The target is a YdhG-like domain-containing protein from Cohaesibacter.

Target sequence: MTQSLDKMSKDVEAAFAAFPDPARMALLTVRRWIHEIAGARSDVGAIHEEVKWGQPSFATRPKTGCPIRLGMPKDGRSAALYVPCQSKLIAQLREHYDASPPANWQFEGKRAIHFDPTKPLPETELRHAITLGLTYYSAKRD

Starting nanobody binder, numbered sequentially along the chain: QVQLQESGGGLVQAGGSLRLSCAASGSITSDTEMGWYRQAPGKQREFVAISWGGDSDYAGSVKGRFTISRDNAKNTVYLQMNSLEPEDTAVYYCNVELNFESYWGQGTQVTVSA

Computed backbone of the complex, before any changes:
Amino acid sequence: MTQSLDKMSKDVEAAFAAFPDPARMALLTVRRWIHEIAGARSDVGAIHEEVKWGQPSFATRPKTGCPIRLGMPKDGRSAALYVPCQSKLIAQLREHYDASPPANWQFEGKRAIHFDPTKPLPETELRHAITLGLTYYSAKRD
Amino acid sequence: QVQLQESGGGLVQAGGSLRLSCAASGSITSDTEMGWYRQAPGKQREFVAISWGGDSDYAGSVKGRFTISRDNAKNTVYLQMNSLEPEDTAVYYCNVELNFESYWGQGTQVTVSA
């Protein structure tokens, strides 16, 4: 079954179009997962998309989570999911996956998860990270 | 609550240099994301530069000419603009991301004459 995705603004559409394939297609897939997760959960606010720091950015309204940004690291080949370095999300994910690191998954500092868009995406683990991001403030209410 | 005050804008000849400052009030830390956007008349506001948790990044059109830096003791971010071109003419806005909210300054005009 195909879910209808929210219409992109022209600046967000342009930001995705600027990514080369296969990164563009992988990042659009991650965008779809962000909307699916938000639409399926009552503890996640509506997704507001914009371009922030030159990257597609996803915030929640009301603020149930931290912003998620999508882009490419400076290596020009990887795709990445970014979160604010002020969050504890990357540290929490590092601890969670310490004993069993996901395939196709590299942490960068306090703010990024990198993945190779030419390989199968780590869907379960990326959905987990997205869920933690979108519920960053609301998780204790469940 | 963050209040932002930009300064350092003005009129400059093409090829010249200018340094913008943005002083922030409130509970700013070294991990606070701070940066610059600009808006030319009739155009959308566009990203210029960000200081990003000890890292930095730039729009392609300004790489190599503009440098962002910070003075954490003064809660101030700077934008050094070298080799200015008429196309750099815009209102420059400081941006701070704190507690996952965006804060914006009132803007400072930069005008680059041919």
């Amino acid at each position: 079954m195909t879910q209808s995705l929210d219409k992109m603004s022209k600046d967000v559409e342009a930001a995705f179009a600027a990514f080369p394939d296969p990164a563009r297609m992988a990042l659009l897939t991650v965008r779809r997962w962000i909307h699916e997760i938000a639409g399926a959960r009552s503890d996640v606010g509506a997704i507001h998309e914009e371009v922030k720091w030159g990257q597609p950015s996803f915030a929640t309204r009301p603020k149930t989570g931290c912003p998620i940004r999508l882009g490419m690291p400076k290596d020009g080949r990887s795709a990445a999911l970014y979160v604010p370095c002020q969050s504890k999300l990357i540290a929490q994910l590092r601890e969670h996956y310490d004993a069993s690191p996901p395939a196709n998954w590299q942490f960068e500092g306090k703010r990024a998860i990198h993945f190779d868009p030419t390989k199968p995406l780590p869907e379960t683990e990326l959905r987990h990270a997205i869920t933690l991001g979108l519920t960053y403030y609301s998780a204790k209410r469940d | 609550q963050v209040q932002l005050q930009e300064s350092g804008g003005g009129l400059v000849q093409a090829g010249g240099s200018l340094r913008l400052s943005c002083a922030a009030s409130g509970s700013i830390t070294s991990d606070t994301e701070m940066g610059w956007y600009r808006q030319a008349p009739g155009k959308q506001r566009e990203f210029v530069a960000i200081s990003w948790g000890g890292d930095s990044d730039y729009a392609g059109s300004v790489k190599g000419r503009f440098t962002i830096s910070r003075d954490n003791a003064k809660n101030t971010v700077y934008l050094q603009m070298n080799s200015l071109e008429p196309e750099d003419t815009a209102v420059y806005y400081c941006n701070v991301e704190l507690n996952f909210e965006s804060y914006w300054g009132q803007g400072t005009q930069v005008t680059v004459s041919a």

All structures and binding effects described here are computed predictions, not measurements.

With I50Y, the binder is predicted to grip the target more loosely than the starting design does. Binder Ile50, in CDR2, packs against target Trp53, as do framework residues Tyr37 and Phe47. The variant has no reliable pose, possibly because a tyrosine ring crowds the space around the tryptophan. The starting design remains the current lead.

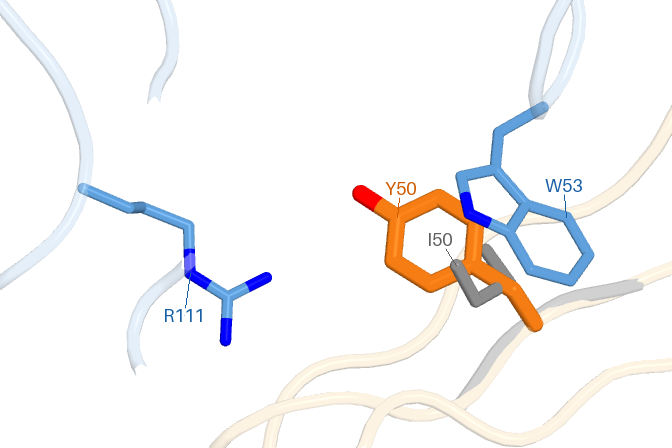
I50Y laid onto the earlier pose near target Trp53 and Arg111, with the old side chain in gray, the new one in orange and target residues in blue. Here and below, any dashes link polar atoms that lie close in one sampled model; the text follows the consensus of the predictions, so the two can differ.

The CDR3 pair L98N and F100L presumably makes the binder inferior to the current lead. Binder Leu98 only grazes target Gln86, whereas Phe100 nestles among target Cys66, Pro67, Pro84, Ser87, Tyr136 and Tyr137. The variant cannot be placed with confidence. Leucine may match this largely nonpolar pocket less well than a flat ring, although the two mutations are not separated.

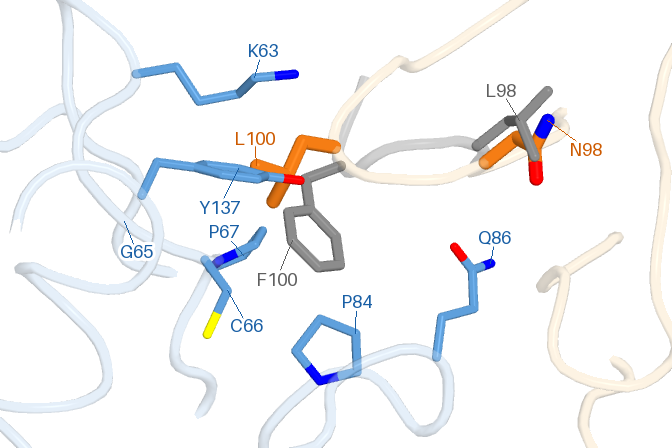
L98N and F100L laid onto the earlier pose, near target Cys66, Pro67, Pro84, Gln86 and Tyr137.

If E97W is made, binding is likely to be poorer. Binder Glu97, in CDR3, forms a salt bridge with target Lys52, packs against that lysine and Trp53, and hydrogen bonds through its backbone to Gln86. Tryptophan removes the charge and adds bulk, and no dependable pose emerges. This single mutation suggests that the site prefers an acid to a large aromatic group.

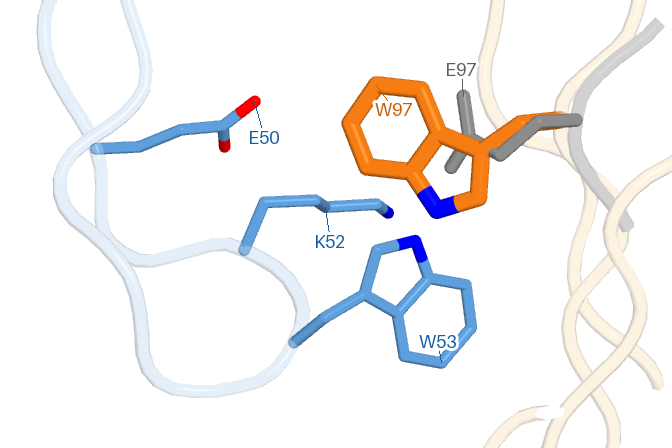
E97W laid onto the earlier pose, beside target Glu50, Lys52 and Trp53.

Between the variant carrying I50L, S56R and L98Q and the current lead, the predicted advantage goes to the lead. The mutations reshape the binder's Ile50 contact with target Trp53, replace Ser56, whose backbone hydrogen bonds to target Lys74, and make the peripheral Leu98 polar. An arginine near Lys74 could be repelled, but the pose is too uncertain to single out a cause.

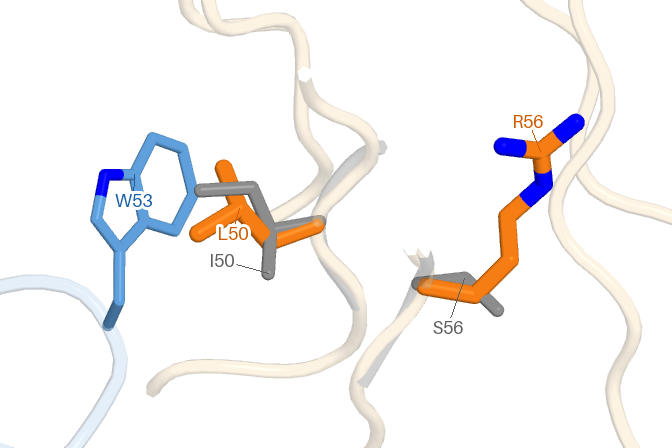
I50L and S56R laid onto the earlier pose, with target Trp53.

Together, G54D, S56T and E101V are predicted to weaken binding. Binder Gly54 has no lasting target contact, Ser56 reaches target Lys74 through its backbone, and Glu101 forms a salt bridge with target Lys63. Valine cannot sustain that charge pair, and the other mutations may alter the shape of CDR2. Either could explain why the variant finds no convincing pose.

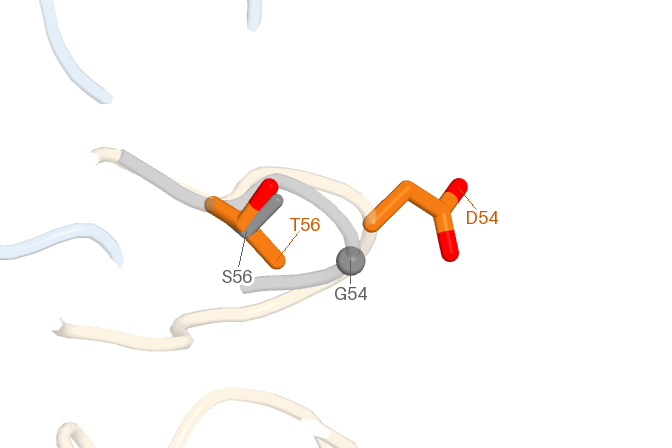
G54D and S56T laid onto the earlier pose, with no target residue close enough to be drawn.

Once D31P, G35D and D55H are made, the binder is expected to hold the target less tightly than the current lead does. In CDR1, binder Asp31 packs on target Cys85 and pairs with Lys110, while Gly35 lies at the edge of target Trp53. Binder Asp55 pairs with target Lys74. The variant, whose placement is unresolved, gives up acids that face lysines and puts a charge near the tryptophan, all plausible costs.

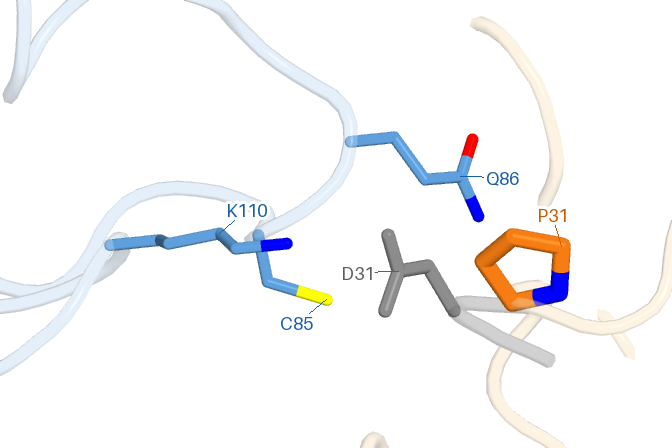
D31P laid onto the earlier pose, near target Cys85, Gln86 and Lys110.

The combination of T32Q, W52Q and L98H presumably leaves the binder below the current lead. Binder Thr32 and Leu98 merely brush target Gln86, but Trp52, in CDR2, packs against target Arg111. Aromatic rings make good partners for arginine's flat, charged end. Losing the ring may therefore matter most, though no trustworthy pose is available to check this.

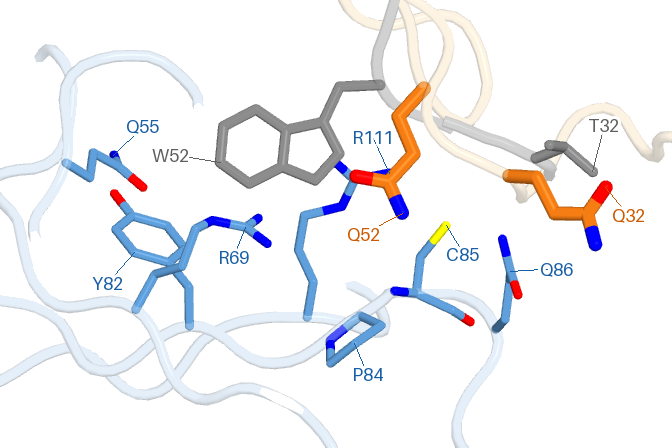
T32Q and W52Q laid onto the earlier pose, near target Arg69, Cys85, Gln86 and Arg111.

With W52Y, binding is likely to be better. Binder Tyr52 keeps the packing against target Arg111, adds a hydrogen bond to it and also packs on target Cys85. Elsewhere, binder Glu33 gains a hydrogen bond to the Cys85 backbone, while Asn95 loses one to target Lys52. The gain belongs to this mutation alone and probably reflects a smaller ring that also offers a hydroxyl. The variant becomes the current lead.

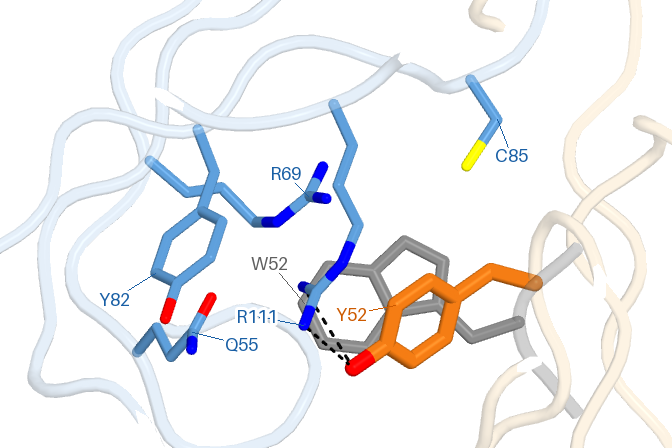
W52Y among target Gln55, Arg69, Tyr82, Cys85 and Arg111.

Setting D55R and F100M against the current lead gives the lead a large predicted advantage. Binder Asp55 forms salt bridges with target Lys74 and Arg111, although it also lies near the like-charged Glu108. Arginine reverses the charge facing those basic residues, while methionine replaces the binder's ring in the pocket by target Pro67 and Tyr137. The variant has no well-defined pose, and either mutation could be responsible.

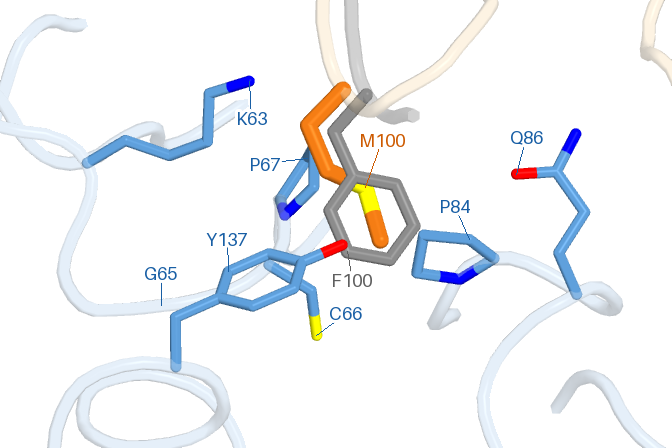
F100M near target Cys66, Pro67, Pro84 and Tyr137.

Jointly, Y58D, N95Q and E97D improve predicted binding. Binder Tyr58 has no persistent contact, but Asp58 forms a salt bridge with target Lys74. Binder Asp57 also pairs with that lysine, while Asp55 and Ser56 let go of it. The longer Gln95 hydrogen bonds to target Trp53, which Asn95 only skims. Asp97 preserves the Lys52 salt bridge, Trp53 packing and backbone bond to Gln86, and binder Asp31 gains packing on target Lys110. Better polar pairing is a plausible explanation, though no mutation is isolated. All three are carried into the current lead.

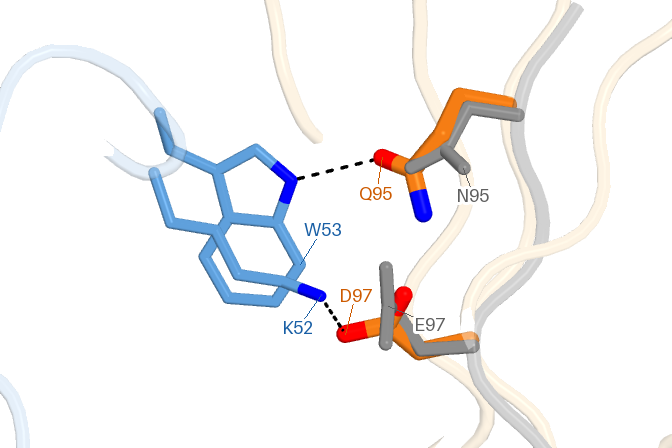
N95Q and E97D beside target Lys52 and Trp53.

Once D57R, D97N and S102G are made, the binder is predicted to grip far more loosely than the current lead does. Binder Asp57 and Asp97 pair with target Lys74 and Lys52, respectively, and Ser102 hydrogen bonds to Lys52. The mutations reverse the first charge, neutralize the second and remove the serine hydroxyl. No credible pose results, consistent with these lysines needing acidic or polar partners.

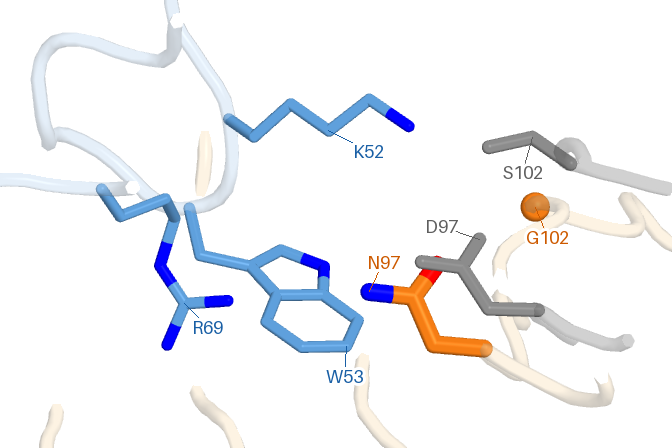
D97N and S102G near target Lys52, Trp53 and Arg69.

The set D57S, F100I and S102D presumably makes the binder far inferior to the current lead. Binder position 57 loses the charge that pairs with target Lys74, and a branched side chain replaces the Phe100 ring. Asp102 could in principle pair with target Lys52, as a substitute for the serine's hydrogen bond. The pose is indeterminate, however, and any such benefit does not offset the other changes.

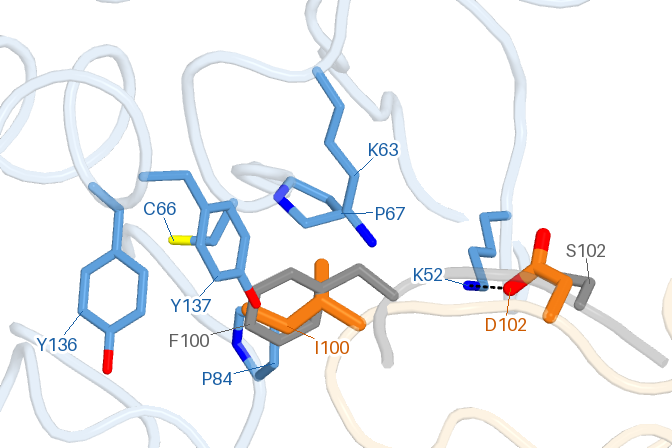
F100I and S102D near target Lys52, Pro67, Pro84, Tyr136 and Tyr137.

If Y52G, D58G and D97P are made, binding is likely to be poorer. The glycines make no stable target contact, whereas binder Tyr52 engages target Cys85 and Arg111 and Asp58 pairs with Lys74. The binder adopts a different pose, with Pro97 against target Lys63 and Tyr137 instead of Lys52 and Trp53. Removing several anchors at once probably lets it shift.

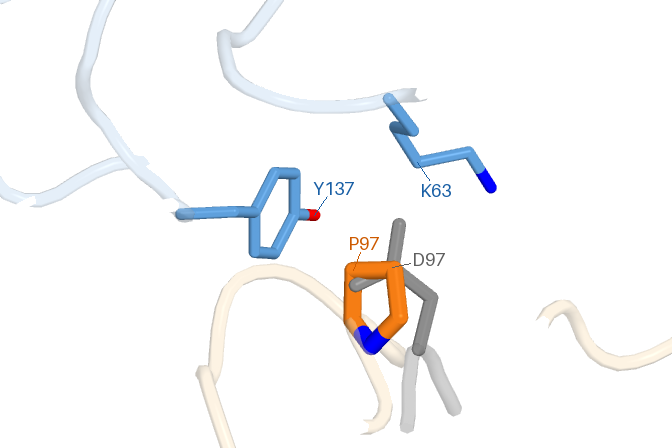
D97P near target Lys63 and Tyr137, with the old binder laid onto the new pose.

In a comparison of G53D and D55G with the current lead, the predicted advantage goes to the variant. Neither new residue contacts the target consistently. Binder Gly53 only grazes target Cys85, and Asp55, no longer paired with Lys74, sits near target Glu108, so its removal may relieve repulsion. The interface also adjusts: binder Glu33 regains a salt bridge with target Arg69, Phe47 packs on target Gly54 again, and Ser56 recovers its backbone bond to Lys74. In exchange, Glu33 loses contact with target Trp53 and Cys85, and Tyr52 leaves Cys85. The benefit appears indirect and cannot be assigned to either mutation. Both enter the current lead.

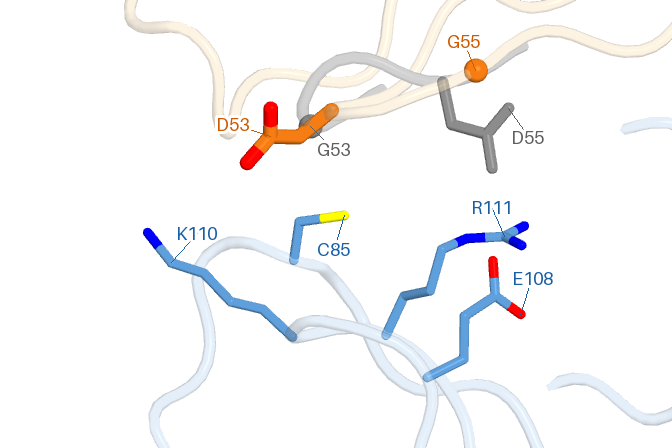
G53D and D55G near target Cys85, Glu108, Lys110 and Arg111.

Y52K with E101S sharply weakens predicted binding. Binder Tyr52 packs on target Arg111, and Glu101 forms a salt bridge with target Lys63. The variant puts a positive charge beside the arginine and withdraws the acid from the lysine. It cannot be positioned reliably, and both changes seem ill suited to this basic surface.

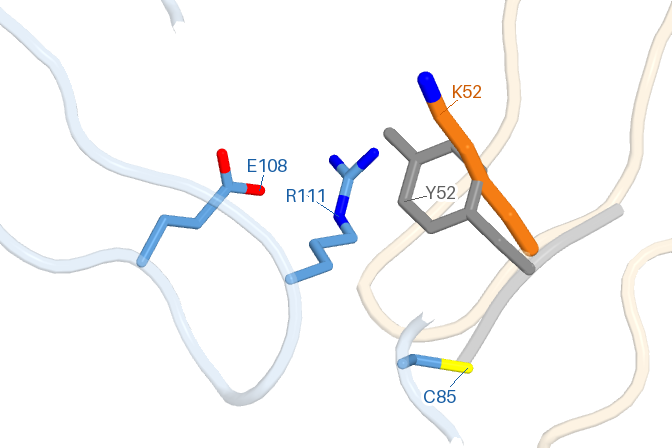
Y52K near target Cys85, Glu108 and Arg111.

With D53Q, D97Y and S102W, the binder is expected to grip more loosely than the current lead does. Binder Gln53 only brushes target Cys85, Lys110 and Arg111. Tyr97 gives up the aspartate's salt bridge with target Lys52 and its contacts with Trp53, packing instead on Pro67 and Pro84. Trp102 packs on target Lys52 and Trp53 but loses the serine's hydrogen bond. Binder Glu33 gains contact with Trp53, and the backbone bond to target Lys63 passes from Asn99 to Phe100, which loses its packing on Cys66 and Pro67. The new packing apparently does not repay the lost Lys52 pairing and the disturbed pocket.

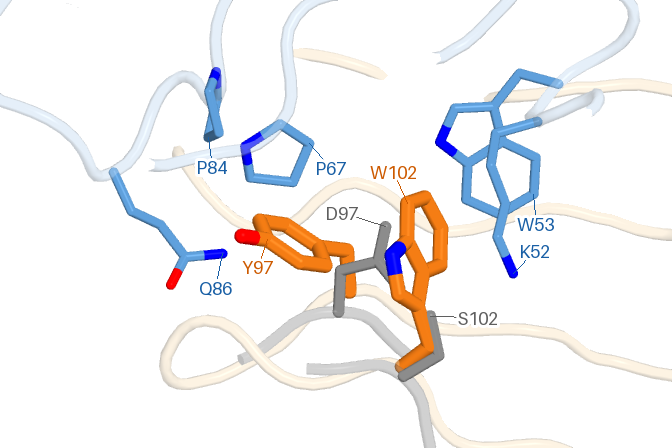
D97Y and S102W near target Lys52, Trp53, Pro67, Pro84 and Gln86.

Combining G35R, D97G and L98R presumably makes the binder far inferior to the current lead. Binder Gly35 and Leu98 lightly touch target Trp53 and Gln86, respectively, and Asp97 holds target Lys52 and Trp53. The variant moves to another pose, where Arg35 hydrogen bonds to the backbone of target Asp98 and packs on target Pro101, while binder Gly97 and Arg98 skim target Gln106. Losing the acid and adding bulky positive groups probably makes the original site unfavorable.

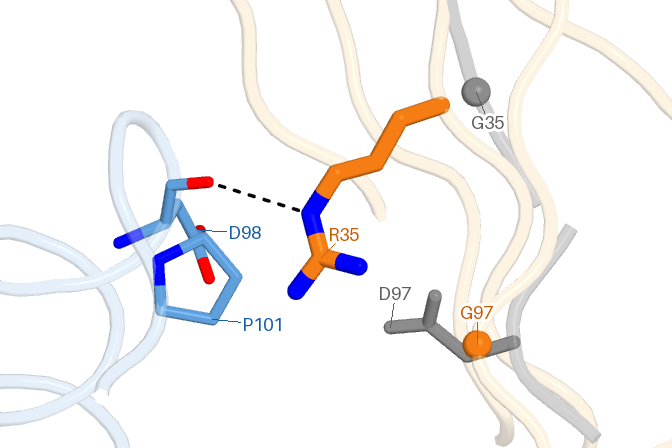
G35R and D97G with target Asp98 and Pro101, the old binder laid onto the new pose.

The best design overall carries W52Y, G53D, D55G, Y58D, N95Q and E97D. It is predicted to bind far better than the starting design, with moderate confidence in the modelled interface.

Final binder sequence: QVQLQESGGGLVQAGGSLRLSCAASGSITSDTEMGWYRQAPGKQREFVAISYDGGSDDAGSVKGRFTISRDNAKNTVYLQMNSLEPEDTAVYYCQVDLNFESYWGQGTQVTVSA

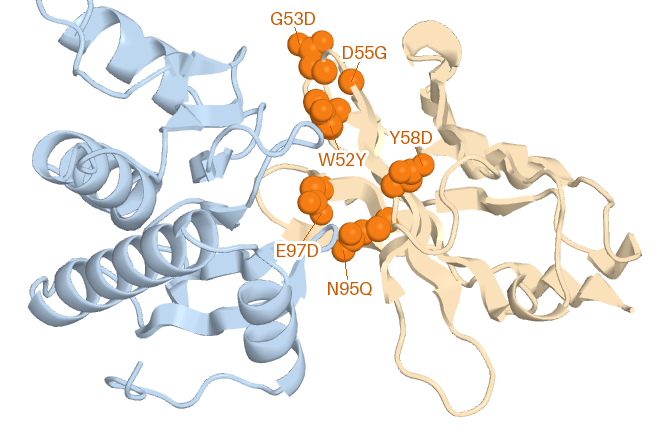
The whole final complex, with the target in pale blue, the binder in pale orange and side chains that differ from the start as orange spheres.

The predictions favor a binder that combines two nonpolar contact areas with acidic partners for a basic surface. Target Trp53 is enclosed by binder Tyr37, Phe47, Ile50, Gln95 and Asp97. Binder Phe100 fills the pocket lined by target Cys66, Pro67, Pro84, Ser87, Tyr136 and Tyr137. Every variant replacing Phe100 fares worse, though each carries other mutations. Against target Arg111, binder position 52 favors an aromatic ring, with tyrosine preferred to tryptophan.

Around these contacts, binder Asp31 pairs with target Lys110, Glu33 with Arg69, Asp97 with Lys52 and Glu101 with Lys63. Binder Ser102 adds a hydrogen bond to Lys52, while the Ser56 backbone and Asp57 meet target Lys74. Acids appear useful where they have a basic partner, and dispensable at binder position 55, near target Glu108. The predictions argue against large rings at binder positions 50 and 97 and, less directly, against removing the acids that face Lys52 and Lys63 or placing positive charges near target Lys74 and Arg111.